Target, a sugar-non-specific nuclease inhibitor NuiA-like protein from Adhaeribacter (possibly one domain of it): MAEVNAPAVDIFMKNLQERCEGLFYLSESEYPLEPIILEVSDTAAVTNADVLKLAGQPEDAPVEVVDLPYFLRNQTADVPDPDEFIQTMVQRFRDLQAFLLAQLQEVKVYRIGRREIQVYALGKLNQSQLAGFKTTSVET

Starting design, a 90-residue minibinder: GKEEKVSLEELKELIKSEDKKDYFKEFKENRKSLPTSKKLEELKKLAEFVRNDLPKYKVSPNYVRNVRLYIRVLLDEYEKELEEEEKKKQ

The predicted pose of the binder on its target:
Amino acid sequence: MAEVNAPAVDIFMKNLQERCEGLFYLSESEYPLEPIILEVSDTAAVTNADVLKLAGQPEDAPVEVVDLPYFLRNQTADVPDPDEFIQTMVQRFRDLQAFLLAQLQEVKVYRIGRREIQVYALGKLNQSQLAGFKTTSVET
Amino acid sequence: GKEEKVSLEELKELIKSEDKKDYFKEFKENRKSLPTSKKLEELKKLAEFVRNDLPKYKVSPNYVRNVRLYIRVLLDEYEKELEEEEKKKQ
């Protein structure tokens, strides 16, 4: 999947946008999942400092890196006796997770800062682009 | 239009009782003839109640979470609807 050309990138991003539409990450807040794509010089050489810079965050901001299934564990878990709305949201998160893990390499979730955590879920789309979604998790 | 079967205050009481799962659907159905801007105005008042007041009652945290999600999704839906209406005026 690292050899994606420009038309394939457009198709991937359109699909990602549709999958993120109307999804919200539930913490103490309800922030949308916003699809993103980031340009880098070499996806094989990306550091936490690079991500901080791309995210517009201070160089000394705390960063925690987790995998995508762990990050989405509460959005993808079985819910006892769910109504149709809740079950649809769970299934949409499961489908999004599967899509990202299938289409991107080395997906990492960067949790930046404290209390209002800026979240960047990113994987390697090709040699020069990271893609995924961003959101915010409020944890006080 | 003008005749709302379930008022905003009645919806707040139903939400406090924790025994009606169709608040999202009921809000939509009872207000389908209102302008989108008015639907959004009313929904924001309900969102304020859920954020500031609902946690003070004896309701489960999971229930509050689900109600927050219903409202967030509907807010997003109406905001997008309003944007589309404004684009058509241009």
């Amino acid at each position: 999947m690292a050899e994606v050309n420009a038309p394939a990138v457009d198709i991937f991003m359109k699909n990602l946008q549709e999958r993120c539409e109307g999804l919200f990450y539930l913490s103490e807040s309800e922030y949308p999942l916003e699809p993103i794509i980031l340009e880098v010089s070499d996806t094989a050489a990306v550091t936490n400092a690079d991500v901080l810079k791309l995210a517009g965050q201070p160089e000394d901001a705390p960063v925690e890196v987790v995998d995508l299934p762990y990050f989405l564990r509460n959005q993808t878990a079985d819910v006892p006796d769910p109504d149709e709305f809740i079950q649809t949201m769970v299934q949409r998160f499961r489908d999004l997770q599967a899509f990202l893990l299938a289409q991107l390499q080395e997906v990492k979730v960067y949790r930046i800062g404290r209390r209002e955590i800026q979240v960047y879920a990113l994987g390697k789309l090709n040699q020069s682009q990271l893609a995924g979604f961003k959101t915010t998790s409020v944890e006080t | 239009g003008k005749e709302e079967k379930v008022s905003l205050e009645e919806l707040k009481e139903l939400i406090k009782s924790e025994d009606k799962k169709d608040y999202f659907k009921e809000f939509k159905e009872n207000r389908k003839s209102l302008p989108t801007s008015k639907k959004l105005e009313e929904l924001k008042k309900l969102a304020e109640f859920v954020r500031n007041d609902l946690p003070k009652y004896k309701v489960s945290p999971n229930y509050v979470r689900n109600v927050r999600l219903y409202i967030r999704v509907l807010l997003d839906e109406y905001e997008k609807e309003l944007e589309e209406e404004e684009k058509k005026k241009q």

The site combines strand residues Phe24, Leu26 and Glu30 of the target with helical Phe85, Ile86 and Met89 and loop residues Glu21, Ser27 and Ser29. The starting binder meets this hydrophobic, acid-edged surface with its fourth helix. All structures and effects described here are computed predictions, untested by experiment. Each mutant is made from and compared with the reference, the best design so far.

Asp76Arg replaces a binder residue that lies against target Phe24, close to the like charge of target Glu21. The mutant performs about as well as the starting design in silico and is not kept. Arginine retains the Phe24 contact and forms a salt bridge with Glu21, so correcting the charge alone seems to gain little.

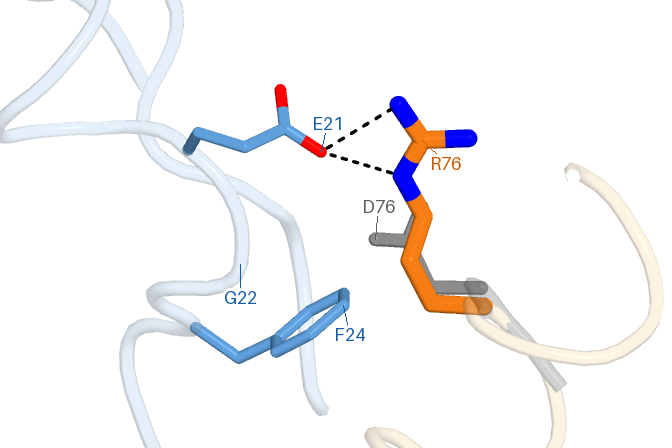
Asp76Arg beside target Glu21, Gly22 and Phe24, with the old side chain gray, the new one orange and target residues blue. Throughout, dashed lines are the polar contacts of just the one model drawn; the discussion ignores those that don't recur across predictions.

Arg72Gln shortens and neutralizes a binder side chain resting on target Phe24 and Glu30. Predicted binding is far weaker, and the model cannot place the binder reliably. Arginine may matter because it can cover an aromatic ring while holding positive charge near an acid.

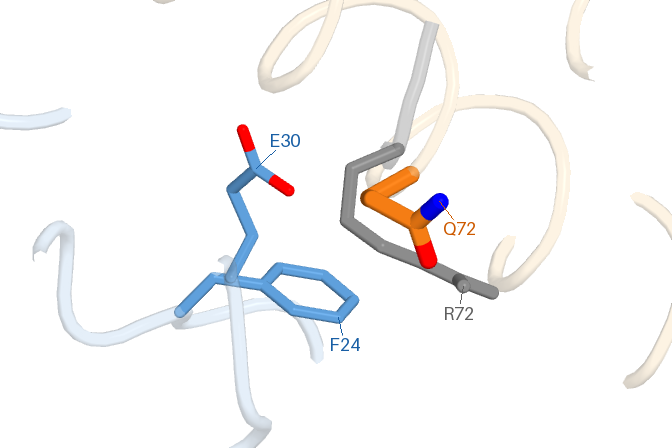
Arg72Gln with target Phe24 and Glu30.

Asp76Tyr puts an aromatic ring in place of the binder aspartate next to target Phe24 and Glu21. This mutant is predicted to bind more tightly and becomes the reference. Tyrosine hydrogen-bonds to Glu21 and lies across Glu21, Gly22 and Phe24. The broader coverage, combined with a polar tip, probably explains the gain.

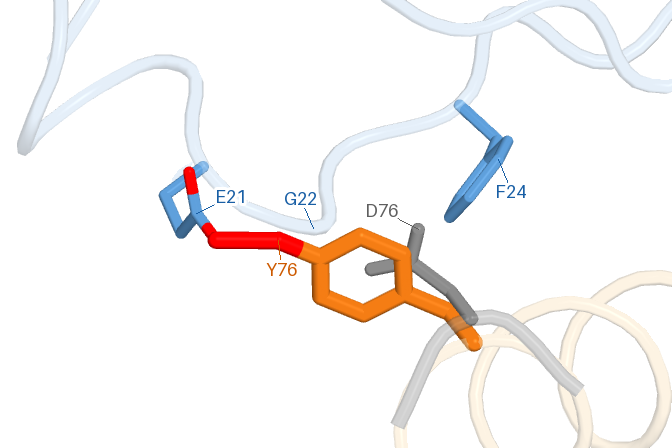
Asp76Tyr with target Glu21, Gly22 and Phe24.

Asn66Pro and Leu69Gln are made together, where binder Asn66 touches target Ile86 and binder Leu69 sits on target Leu26 and Phe85. The pair underperforms in silico. The binder shifts, with Pro66 meeting target Val79 and Ile86, and Gln69 meeting Leu26 and Met89. Binder Arg65 trades target Leu26 for Asn74, and binder Arg68 loses its hydrogen bond to the target Glu28 backbone. Proline could strain the helix and glutamine could suit the hydrophobic patch poorly, but their effects cannot be separated.

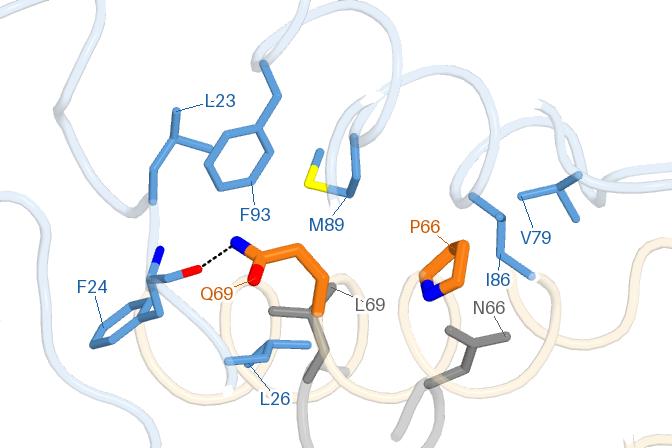
Asn66Pro and Leu69Gln with target residues including Leu26, Val79, Ile86 and Met89.

Tyr76Ala removes the binder ring that spans target Glu21, Gly22 and Phe24. The model predicts weaker binding. Alanine reaches only Phe24, which supports the idea that tyrosine's hydrogen bond and loop coverage are useful.

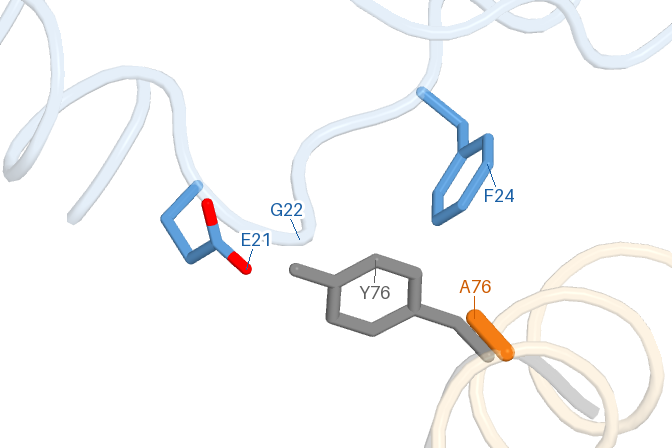
Tyr76Ala with target Glu21, Gly22 and Phe24.

Arg68Lys alters a binder residue that forms a salt bridge with target Glu30 and hydrogen bonds to the backbone of Ser27, Glu28 and Ser29. It underperforms the reference in silico. Lysine only grazes Glu30. Positive charge is apparently not enough, since arginine's flat guanidinium group can donate hydrogen bonds across a wider span.

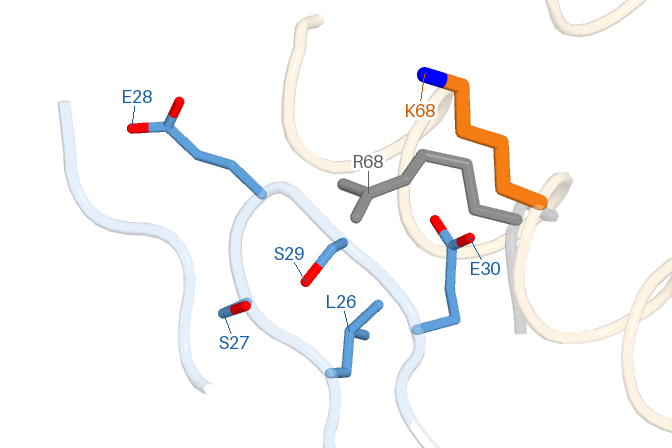
Arg68Lys with target Leu26, Ser27, Glu28, Ser29 and Glu30.

Arg72Met offers a long, uncharged substitute for the binder arginine on target Phe24 and Glu30. This mutant is predicted to bind much more weakly. Methionine still touches both residues, and binder Lys21 gains a salt bridge with target Asp81, so the contacts do not explain the drop. Losing positive charge near Glu30 is one possibility.

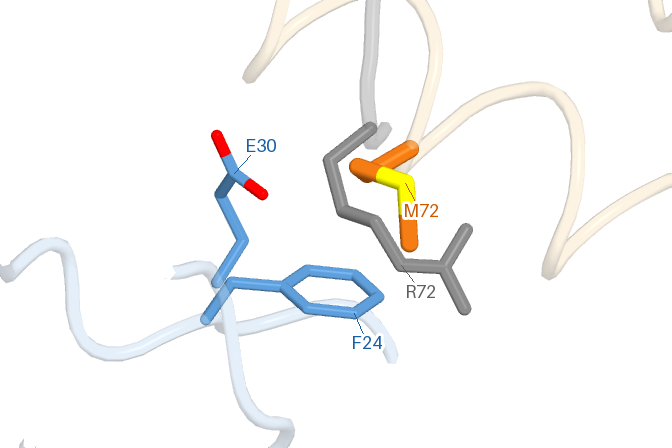
Arg72Met with target Phe24 and Glu30.

Tyr70Phe takes the hydroxyl off a binder ring that leans on target Phe85. Predicted binding is essentially unchanged, and the reference keeps tyrosine. Phenylalanine makes the same contact, suggesting that the hydroxyl adds little.

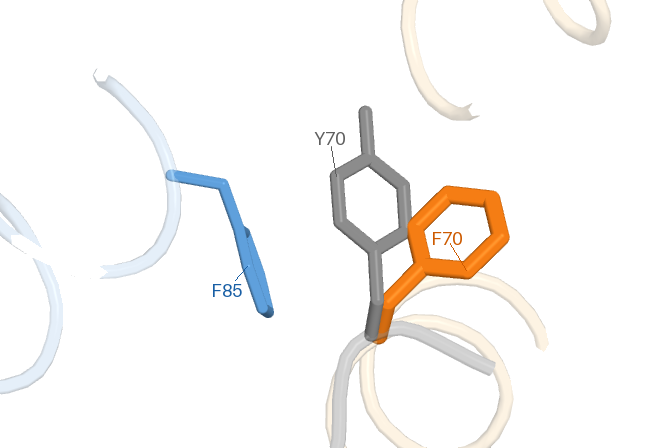
Tyr70Phe with target Phe85.

Arg72Gln returns, now alongside Tyr76, again replacing the binder arginine against target Phe24 and Glu30. It underperforms by a wide margin in silico. No dependable binding position emerges, so Tyr76 apparently cannot make up for the missing arginine.

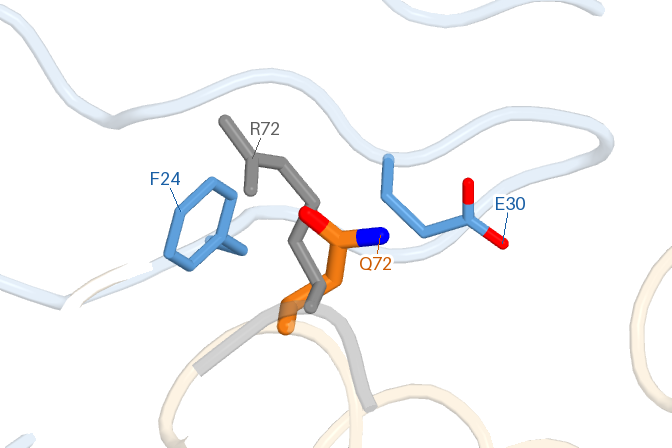
Arg72Gln with target Phe24 and Glu30.

Arg72Tyr brings an aromatic side chain to the same binder position over target Phe24 and Glu30. Much weaker binding is predicted, and the binder's placement is uncertain. With polar, aliphatic and aromatic replacements all faring poorly, arginine's combination of reach and charge is the likely requirement.

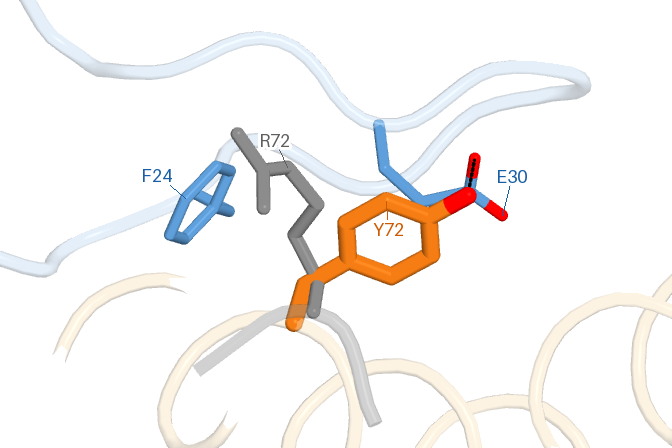
Arg72Tyr with target Phe24 and Glu30.

Arg68Glu is paired with Tyr70Phe, changing both the binder arginine that holds target Glu30 and the Ser27–Ser29 backbone and the binder ring on target Phe85. The double mutant strongly underperforms in silico, with no well-defined complex. Because Tyr70Phe alone is neutral, Arg68Glu is the probable cause. Glutamate would repel Glu30 and cannot donate hydrogen bonds to the backbone.

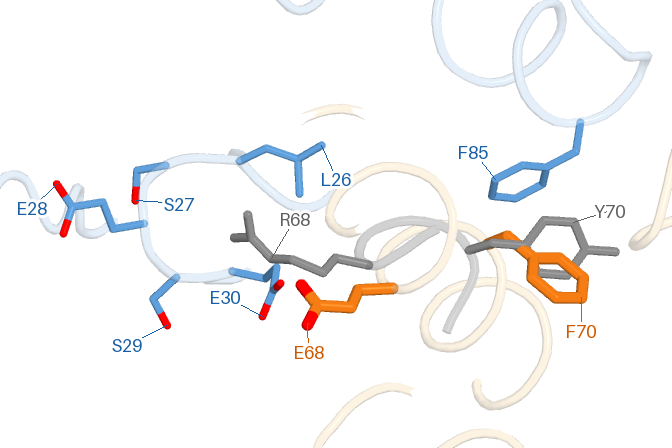
Arg68Glu and Tyr70Phe with target Leu26 through Glu30 and Phe85.

Tyr76Glu places an acid where the binder tyrosine hydrogen-bonds to target Glu21 and covers Gly22 and Phe24. The mutant is predicted to bind more weakly. Glutamate keeps the Phe24 contact but brings like charge near Glu21. Since alanine also falls short, losing the ring may matter as much as repulsion.

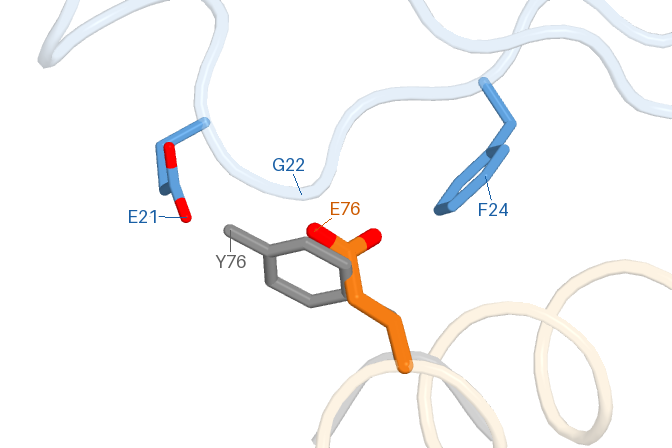
Tyr76Glu with target Glu21, Gly22 and Phe24.

Phe24Lys changes the binder's own Phe24, in its second helix, which has no consistent contact with the target. It outperforms the reference in silico and is carried forward along with Tyr76. Lysine forms a salt bridge with target Asp83 and lies against target Phe85, probably helping by extending the interface beyond the main helix.

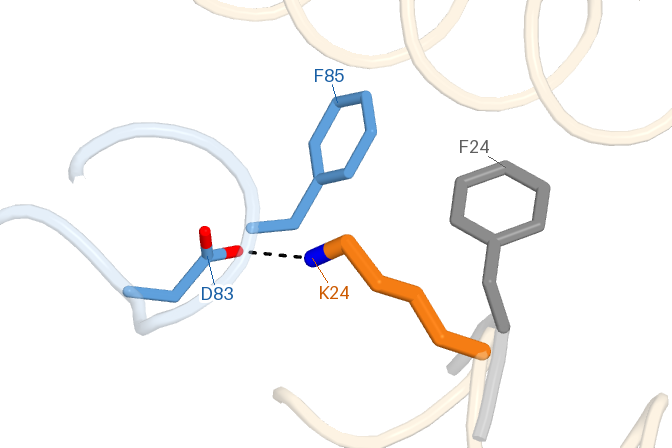
Binder Phe24Lys with target Asp83 and Phe85.

Val73Lys introduces a charge where the binder valine nestles against target Phe24 and Phe85. Predicted binding becomes far weaker. Lysine touches target Gly22 and Phe85, loses Phe24 and approaches the positive charge of target Arg92, while binder Arg68 loses its hydrogen bond to target Ser29. A small hydrophobic residue seems better suited between these rings.

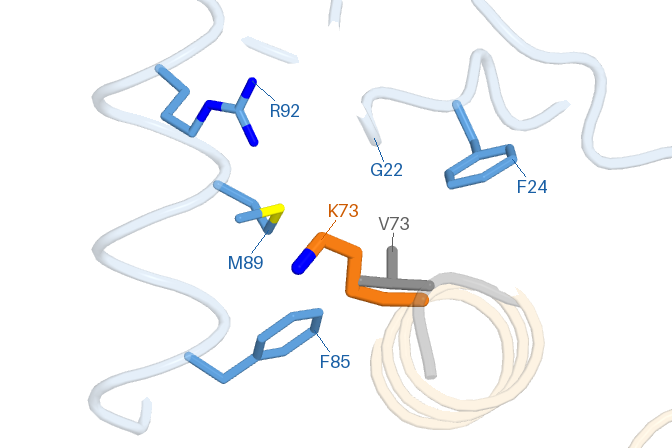
Val73Lys with target Gly22, Phe24, Phe85, Met89 and Arg92.

Arg51Asn replaces an arginine in the binder's third helix that forms a salt bridge with target Glu30 in the reference. The mutant underperforms in silico. Asparagine makes no lasting contact. Binder Arg72 gains a hydrogen bond to the Glu30 backbone, but binder Arg68 loses those to target Ser27 and Ser29, and binder Leu69 leaves target Met89. Arg51 may therefore help steady its neighbors as well as offset Glu30's charge.

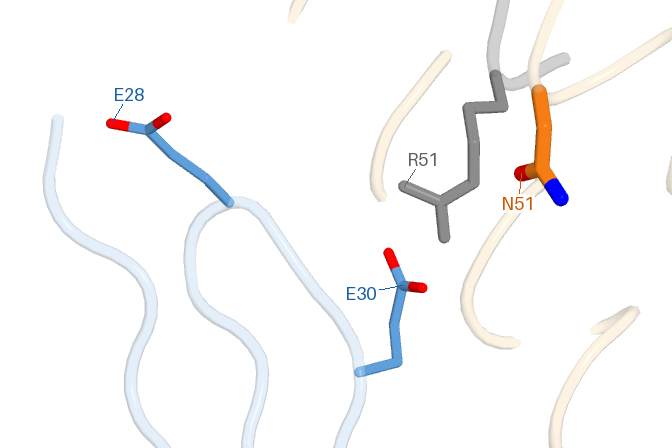
Arg51Asn with target Glu28 and Glu30.

Lys20Gln and Asn62Gln, in the binder's second and fourth helices, replace residues with no persistent target contact. Together they are predicted to bind more tightly, and both enter the reference. Gln62 rests on target Val79 and Gln20 brushes target Asp83, although binder Arg68 loses its hydrogen bond to target Ser29. Added contact at the rim may be responsible, but neither substitution is tested alone.

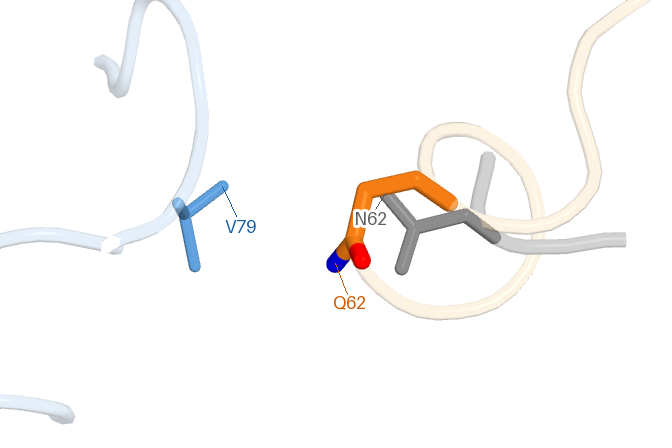
Asn62Gln with target Val79.

The best design overall carries Lys20Gln, Phe24Lys, Asn62Gln and Asp76Tyr. It far outperforms the starting design in silico, and its interface is modelled with confidence.

Final sequence: GKEEKVSLEELKELIKSEDQKDYKKEFKENRKSLPTSKKLEELKKLAEFVRNDLPKYKVSPQYVRNVRLYIRVLLYEYEKELEEEEKKKQ

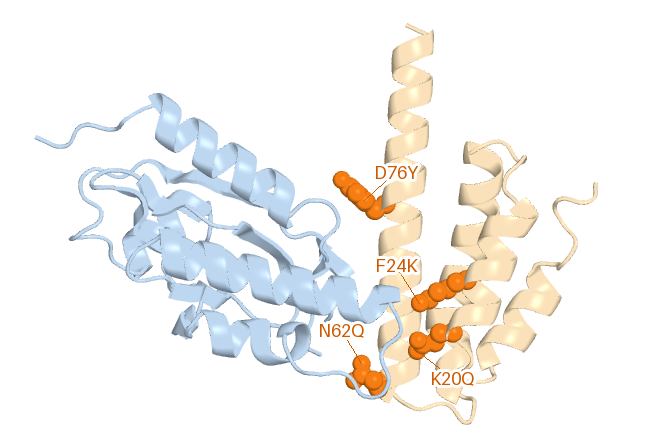
The final complex, with the target pale blue, the binder pale orange and side chains that differ from the start as orange spheres.

For this target, the predictions favor a helix with a hydrophobic center and arginines facing the acidic edge. Binder position 72 needs arginine over target Phe24 and Glu30, position 68 needs arginine for Glu30 and the backbone around Ser27, and Arg51 appears to support them. Position 73 favors a small hydrophobic residue between target Phe24 and Phe85, while position 70 accepts tyrosine or phenylalanine.

At the rim, the predictions favor binder Tyr76 against target Glu21 and Gly22, binder Lys24 beside target Asp83, and glutamines at 20 and 62 as a pair. They argue against replacing the three arginines, putting lysine at 73 or alanine or an acid at 76, and combining proline at 66 with glutamine at 69.